Target, the Secretion system C-terminal sorting domain-containing protein of Neptunitalea chrysea (residues unprefixed): MNISQLHTPINYSSDCALGVDVVEGNQTIAVYPNPTSNFITIDTPMDIDYIELYDLTGRKLNTFYTGFEKLPLDCAKGTYLLKMYASVLETKKVVVR

Starting antibody Fv (heavy chain H:, light chain L:, each numbered sequentially): VH: DVQLQESGPGLVKPSQSLSLTCSVTGYSITRGGAWNWIRQFPGNKLEWMGYILSGGRTYYNPSLKNRVSITRDTSKNQFFLKLNSVTAEDTARYYCTRLGYVNEYWGQGTLVTVSA VL: DIVMTQSQKFMSTSVGDRVSITCKASQNIANSVAWYQQKPGQSPKLLIYSASSRYTGVPDRFTGSGSGTDFTLTINNMKSEDLADYFCQQDFDPPHTFGAGTKLELK

The two are predicted to dock like this:
Amino acid sequence: MNISQLHTPINYSSDCALGVDVVEGNQTIAVYPNPTSNFITIDTPMDIDYIELYDLTGRKLNTFYTGFEKLPLDCAKGTYLLKMYASVLETKKVVVR
Amino acid sequence: DVQLQESGPGLVKPSQSLSLTCSVTGYSITRGGAWNWIRQFPGNKLEWMGYILSGGRTYYNPSLKNRVSITRDTSKNQFFLKLNSVTAEDTARYYCTRLGYVNEYWGQGTLVTVSA
Amino acid sequence: DIVMTQSQKFMSTSVGDRVSITCKASQNIANSVAWYQQKPGQSPKLLIYSASSRYTGVPDRFTGSGSGTDFTLTINNMKSEDLADYFCQQDFDPPHTFGAGTKLELK
Repeated sequence: MNISQLHTPINYSSDCALGVDVVEGNQTIAVYPNPTSNFITIDTPMDIDYIELYDLTGRKLNTFYTGFEKLPLDCAKGTYLLKMYASVLETKKVVVR
Repeated sequence: DVQLQESGPGLVKPSQSLSLTCSVTGYSITRGGAWNWIRQFPGNKLEWMGYILSGGRTYYNPSLKNRVSITRDTSKNQFFLKLNSVTAEDTARYYCTRLGYVNEYWGQGTLVTVSA
Repeated sequence: DIVMTQSQKFMSTSVGDRVSITCKASQNIANSVAWYQQKPGQSPKLLIYSASSRYTGVPDRFTGSGSGTDFTLTINNMKSEDLADYFCQQDFDPPHTFGAGTKLELK
């Protein structure tokens, strides 16, 4: 039997374990505008489970389950962390000005 | 049409494990949202037991003291509940659900009785 | 854990009434409240999410209000098919706890 025909894409672009980047390179979640004054758009081909918003002290301010095309950030000016749960887990800094 | 159906034994002896299957048709469990187990006790109290997310990450109710695990088989479009070391207090109707504001689905629920 | 308190276990009402069911969270949960209706022999059905948004197909006589810690489900022009148990649930932080429920009964 010929074993040499078995191969997997070794690059992490396709197979990261938990939150495996089964969708390597094209599973980045884009968030804009950033900076923003009042809302953001979450732009990704992935289905999003939910999104959490944190301040820089680690306090959770909100959880969002829908409305990702125009997500309201009704927060004071400052820097926040957006933790996005999808097939991957991604955290992104968002600036409200 | 999306359908969730619970299945498993209706009677479990104390100290054994309760195992249930949620079979999902019409919607992929790898699509976004949380796939939950929720139980309802005699007297109607509802308890969220935990979920598995579309990417496979799990979260469990701490009140279950690590007795619970939720797993899935994406090739069969099923997710599973295992609850260890059951007692009579685990007697309840068990629901599988997809909680979500746009597409929320519940099974009919299955009654599980824990009795010697 | 976030405790959701529904102080009224039972409420007597009549067809045509305006009924308000309250739910109080043990901490600020923003608008992360859902309301469920459950009729005998049925699974819970989502009525309201994010405190005030109606789920698809829910009649507009059901309205939700509140934010922070105090939340209300209001049924305007109560109908006989609205006799059910009503539960609030928080989805701000796991575990996603439910209130104990409020049962609507006819006078």

All structures here are computer models, and every effect on binding is predicted from them rather than measured.

## Mutant 1

True or false: H:Y59L + L:P94L changes predicted binding very little compared with the starting design, our first incumbent?

False; predicted binding deteriorates sharply. H:Tyr59 has no steady target contact and L:Pro94 only grazes Lys60, yet the mutant cannot be placed reliably on the target. Contacts do not explain this, though the proline may help shape CDR-L3.

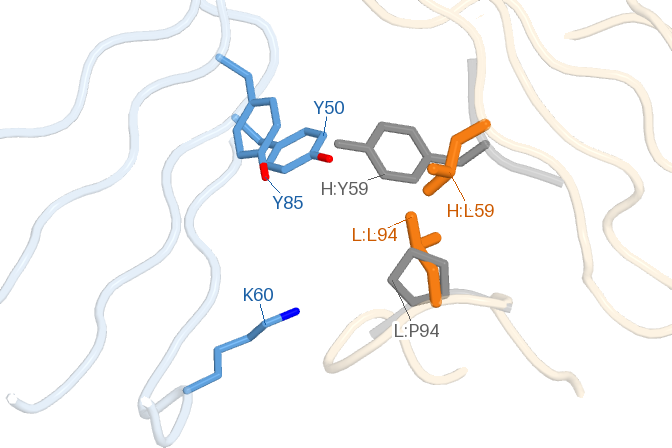
L:P94L + H:Y59L overlaid on the incumbent's pose near Tyr50, Lys60 and Tyr85, with old side chains gray, new ones orange and target residues blue. Dashes in these pictures mark polar contacts in a single prediction; the description keeps to bonds found in a majority of the models.

## Mutant 2

Does H:G32V + H:Y101N + L:H96L raise, lower or preserve predicted binding?

It lowers it greatly, leaving no dependable pose. In the incumbent, H:Tyr101 lies against Tyr65 and Thr66, L:His96 brushes Tyr65, and H:Gly32 skims Asp47 to Asp49. Valine may crowd CDR-H1, but the three effects cannot be separated.

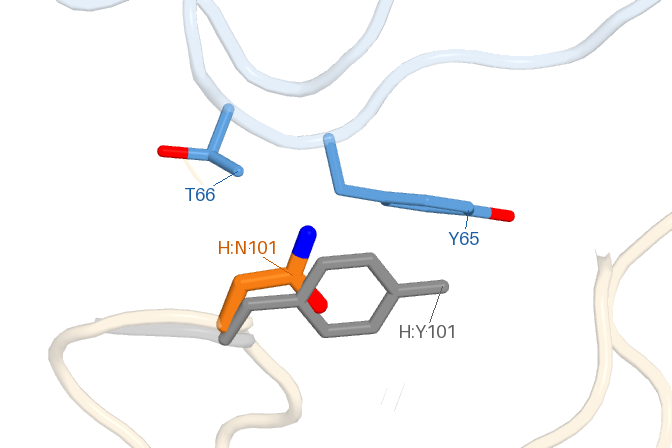
H:Y101N overlaid on the incumbent's pose, with Tyr65 and Thr66.

## Mutant 3

How is H:L53D + H:Y101N + L:D91L predicted to bind compared with the incumbent?

About equally well, so the incumbent stays. H:Leu53 rests on Asp49, Tyr50 and Tyr85; aspartate there hydrogen-bonds to Tyr50 but puts like charge beside Asp49, which gains a salt bridge from H:Arg57. H:Asn101 trades packing for a backbone hydrogen bond with Tyr65, while L:Leu91 keeps its position's packing on Tyr65 but loses the hydrogen bond. Gains and losses plausibly cancel.

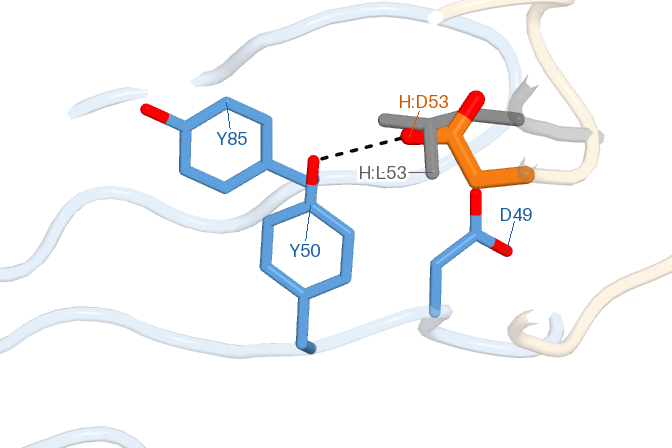
H:L53D with Asp49, Tyr50 and Tyr85.

## Mutant 4

Is H:R31Y + H:S54D + H:Y101F expected to enhance or reduce affinity?

It is expected to reduce it severely, and no convincing complex forms. Tyrosine cannot replace H:Arg31's salt bridge to Asp47, and aspartate probably repels Asp49, the hydrogen-bond partner of H:Ser54. Phenylalanine at H:101 retains the ring that met Tyr65 and Thr66, but its own effect is unknown.

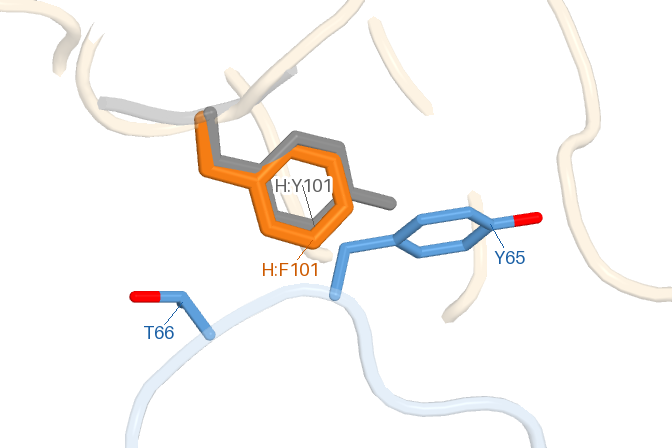
H:Y101F overlaid on the incumbent's pose, with Tyr65 and Thr66.

## Mutant 5

Does H:Y51F + H:S54Y + H:Y59R compromise predicted binding?

Yes, badly, and the pose becomes uncertain. H:Tyr51, which hydrogen-bonds to Tyr50, loses its hydroxyl, and a bulky ring replaces the small H:Ser54 beside Asp49. Either could upset CDR-H2's polar contacts; H:Tyr59 has no steady contact to lose.

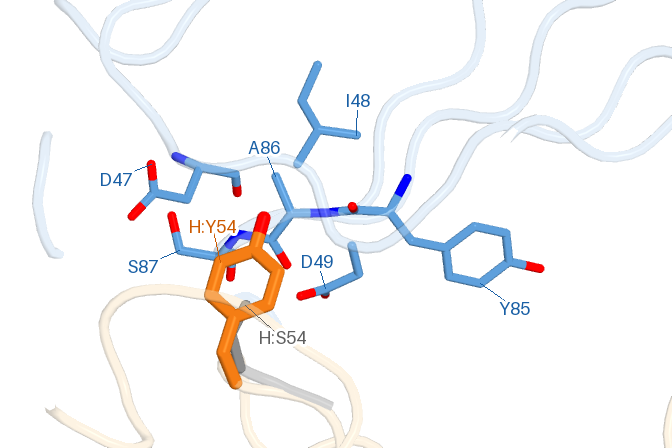
H:S54Y overlaid on the incumbent's pose, with Asp47 to Asp49 and Tyr85 to Ser87.

## Mutant 6

True or false: H:R31F + L:S32G leaves predicted binding nearly unchanged?

False; it falls steeply, with no reliable placement. Phenylalanine removes the charge that pairs H:Arg31 with Asp47, a likely cost. L:Ser32 only brushes Asn62 and Thr63, though glycine could loosen its loop.

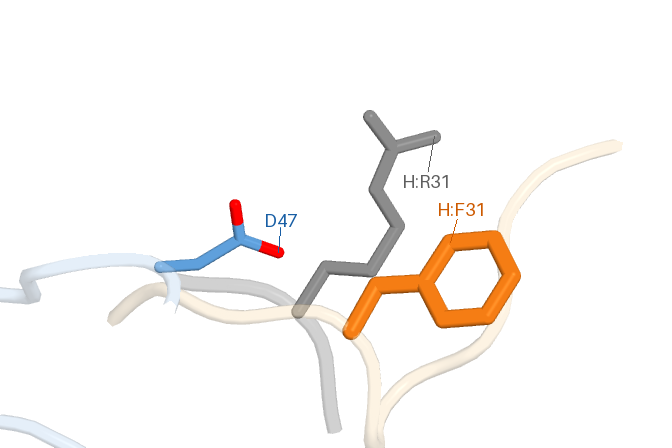
H:R31F overlaid on the incumbent's pose, with Asp47.

## Mutant 7

Does H:L53I + H:S54R raise, lower or preserve modelled binding?

It lowers it drastically, and the mutant finds no settled pose. Arginine might seem suited to Asp49, but H:Ser54's close hydrogen bonding may require a small residue. Isoleucine also reshapes the surface that H:Leu53 offers Asp49, Tyr50 and Tyr85.

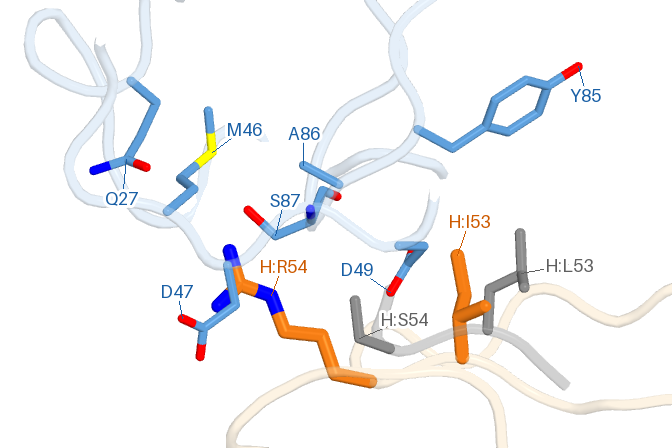
H:S54R + H:L53I overlaid on the incumbent's pose, near Asp47, Asp49 and Tyr85.

## Mutant 8

How does H:Y101R + H:V102S compare with the incumbent in predicted binding?

It is predicted to bind far more tightly and becomes the incumbent. Both old CDR-H3 residues lean on Thr66. Now H:Ser102 hydrogen-bonds to it, while H:Arg101 maintains packing against Tyr65. Threonine's hydroxyl may prefer a polar partner, though neither edit is tested alone.

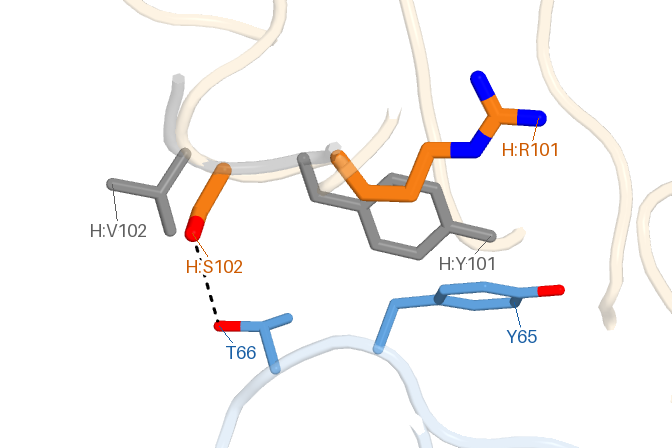
H:Y101R + H:V102S with Tyr65 and Thr66.

## Mutant 9

Is H:L53D + H:R57T + L:D91L expected to enhance or reduce affinity?

It is expected to reduce it. The binder docks differently: H:53 leaves Tyr50 and Tyr85 for Tyr65, H:Thr57 loses arginine's contact with Leu89, and L:91 gives up Tyr65 to graze Glu69. Mutant 3 tolerates both other edits, perhaps because H:Arg57 offsets the negative charge near Asp49, but its CDR-H3 also differs.

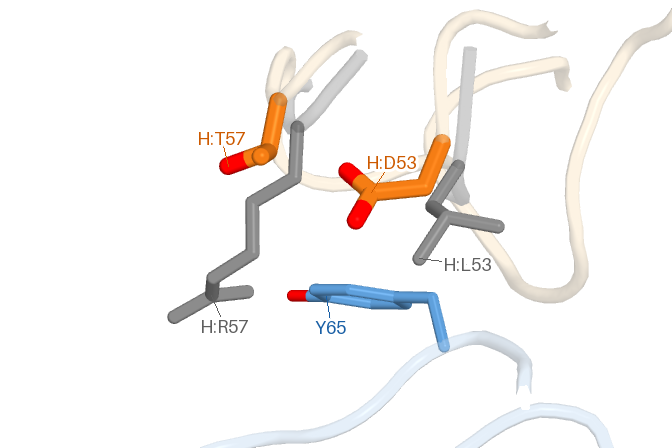
H:L53D + H:R57T with Tyr65, the old binder overlaid on the new pose.

## Mutant 10

Does H:S102L + L:A30S + L:S32H compromise computed binding?

Yes, severely, and no trustworthy pose remains. Leucine lacks the hydroxyl that H:Ser102 offers Thr66. L:Ala30 and L:Ser32 lightly touch the Leu61 to Thr63 strand, where histidine may be too large.

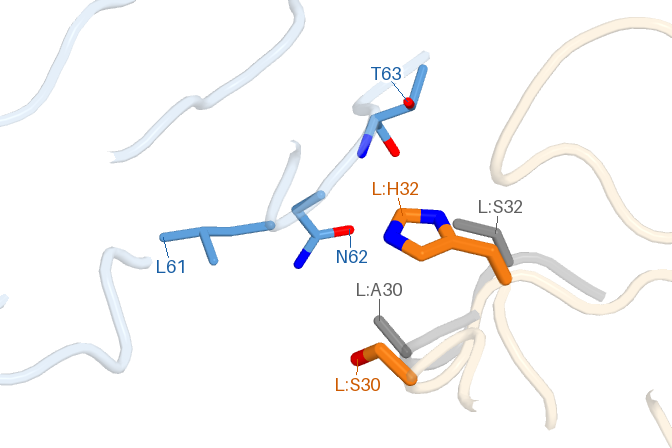
L:S32H + L:A30S overlaid on the incumbent's pose, with Leu61, Asn62 and Thr63.

## Mutant 11

True or false: L:S32L + L:F92Y makes little difference to predicted binding?

False; it deteriorates greatly, and docking becomes unreliable. L:Phe92 lies across Lys60, Leu61 and Asn62, its backbone bonding to Lys60 and Thr63. An added hydroxyl, or leucine's bulk beside Asn62 and Thr63, could disturb that fit.

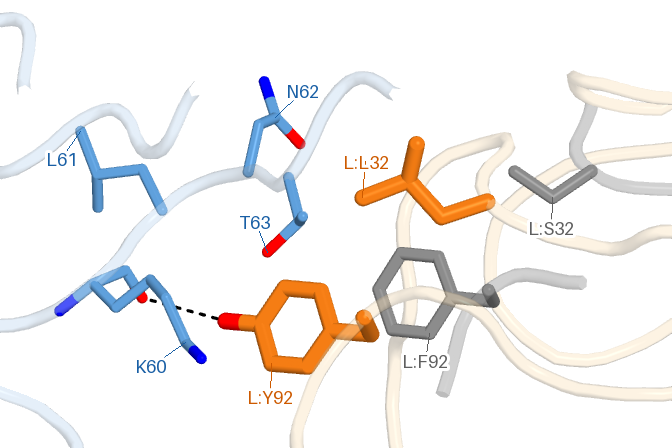
L:F92Y + L:S32L with Lys60 to Thr63.

## Mutant 12

Does H:T30S + L:N31T raise, lower or preserve predicted binding?

It raises it, and both edits are kept. H:Ser30 just reaches Ser87, where threonine had no steady contact, and L:Thr31 loses asparagine's faint touch on Asn62. These marginal changes do not explain the gain.

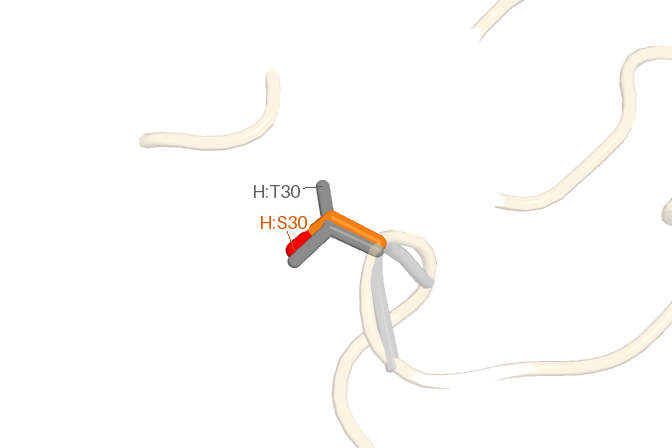
H:T30S, the old binder overlaid on the new pose, with no target residue near enough to draw.

## Mutant 13

How is H:G32S + H:G33H predicted to bind relative to the incumbent?

Far more weakly. H:Ser32 presses on Asp47, which glycine only skimmed, and H:His33 retains the backbone bond to Asp49. Elsewhere, hydrogen bonds from H:Tyr27 to Asp47 and H:Ser54 to Ala86's backbone disappear, although H:Arg101 gains one to Thr63's backbone. Replacing the glycines may strain CDR-H1.

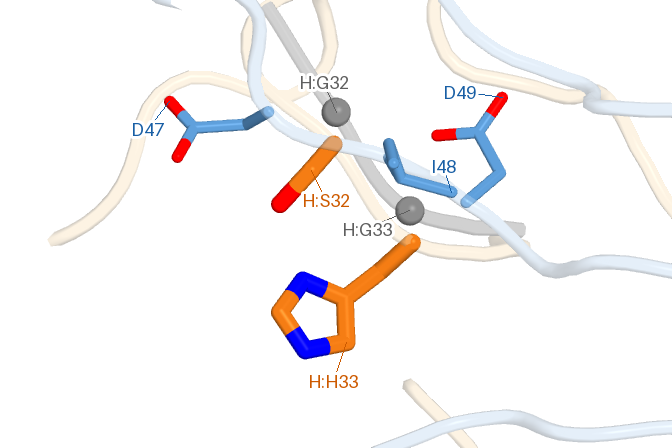
H:G32S + H:G33H with Asp47, Ile48 and Asp49.

## Mutant 14

Is H:Y59D + H:N103D + L:D91L expected to enhance or reduce affinity?

It is expected to enhance it, giving a new incumbent. H:Asp59 still makes no steady contact, and H:Asp103 grazes Thr66. L:Leu91 loses aspartate's backbone bond to Tyr65 but stays against it. The pose shifts: H:Tyr51 switches from Tyr50 to Tyr65, H:Ala34 joins it, and H:Tyr27 releases Asp47. Enclosing Tyr65 may help, but mutants 3 and 9 also carry L:D91L without improving, so context appears to matter.

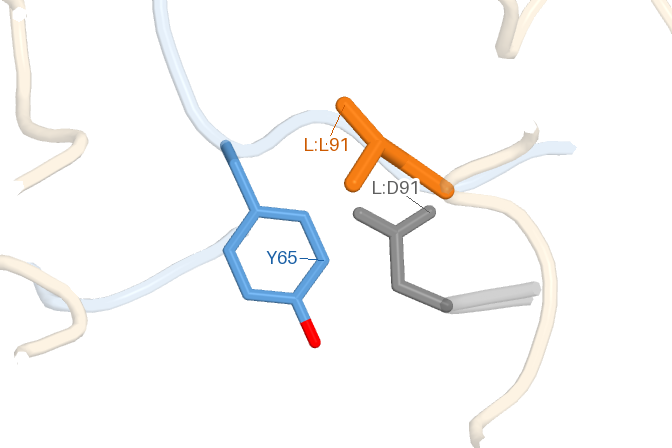
L:D91L with Tyr65.

## Mutant 15

Does H:A34S + H:G55Q + L:S50N compromise predicted binding?

No, it strengthens it, and all three edits carry forward. H:Ser34 stays against Tyr65, and H:Gln55 rests on Ser87, whereas glycine merely brushed Asp49. L:Asn50 keeps serine's contact with Pro72 and adds a hydrogen bond to Thr66's backbone. The longer amides plausibly help by reaching farther.

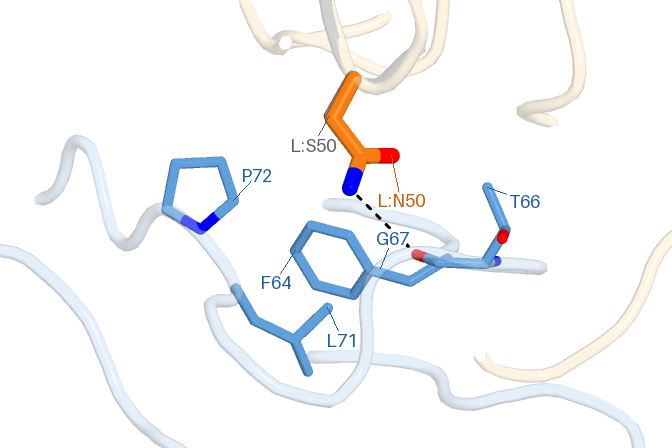
L:S50N with Phe64, Thr66, Gly67, Leu71 and Pro72.

## Mutant 16

True or false: H:R101Y + H:S102V + L:N50S hardly alters predicted binding?

False; restoring these starting residues weakens it greatly. L:Ser50 loses the Thr66 bond and Pro72 packing. H:Tyr101 keeps the bonds arginine now makes to Ile42 and Thr66 through Phe68, and H:Tyr27 regains Asp47. However, H:Tyr101 and H:Val102 both press against Glu69, whose charge may favor arginine and serine as neighbors.

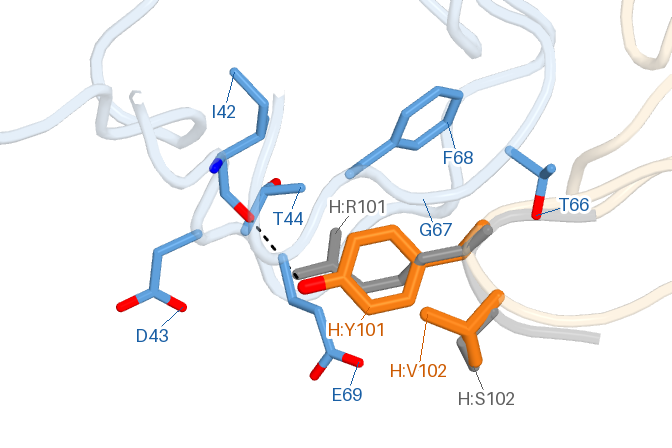
H:R101Y + H:S102V with Ile42 and Thr66 to Glu69.

## Mutant 17

Does H:R101N + L:F92D raise, lower or preserve modelled binding?

It lowers it, so the incumbent stands. H:Asn101 keeps the main-chain bonds but swaps Ile42 for the backbones of Met46 and Ile48. L:Asp92 exchanges packing along Lys60 to Asn62 for a salt bridge with Lys60. L:Ser67 loses Asp74, while new polar contacts reach Asp47 and Asn62. These gains apparently cannot make up for the ring, the arginine, or both.

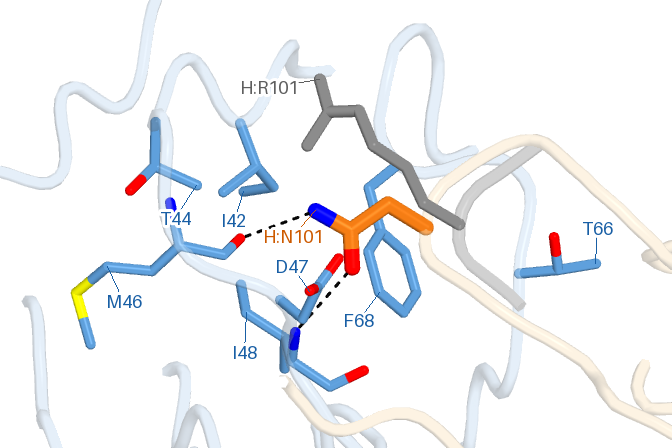
H:R101N with Ile42, Met46, Ile48, Thr66 and Phe68.

## What the target wants

The best design combines mutants 8, 12, 14 and 15 and is predicted to bind far better than the start: VH: DVQLQESGPGLVKPSQSLSLTCSVTGYSISRGGSWNWIRQFPGNKLEWMGYILSQGRTDYNPSLKNRVSITRDTSKNQFFLKLNSVTAEDTARYYCTRLGRSDEYWGQGTLVTVSA VL: DIVMTQSQKFMSTSVGDRVSITCKASQNIATSVAWYQQKPGQSPKLLIYNASSRYTGVPDRFTGSGSGTDFTLTINNMKSEDLADYFCQQLFDPPHTFGAGTKLELK

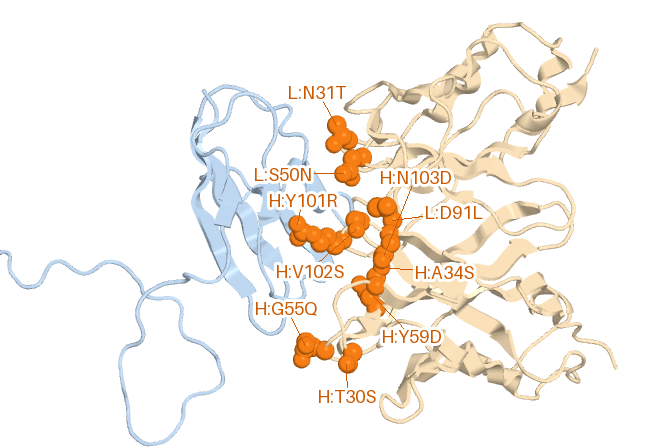
The final complex, target pale blue and binder pale orange, with side chains that differ from the start as orange spheres.

The predictions favor three contact regions, although grouped edits make each residue preference an inference. At the acidic Asp47 and Asp49, they favor positive H:Arg31, small hydrogen-bonding H:Ser54, and glycines at H:32 and H:33.

Around Tyr65, they favor an enclosure of H:Ser34, H:Tyr51, H:Leu99, L:Leu91 and L:His96. The adjoining loop, Thr66 to Glu69, suits polar partners: H:Arg101, H:Ser102 and L:Asn50.

Along Lys60 to Thr63, they favor aromatic L:Phe92, small L:Ser32, and acidic L:Asp93 paired with Lys60.

The predictions argue against aromatics at H:31, bulk or charge at H:54, hydrophobic residues at H:102, and replacing L:Ser32, L:Phe92 or the glycines at H:32 and H:33.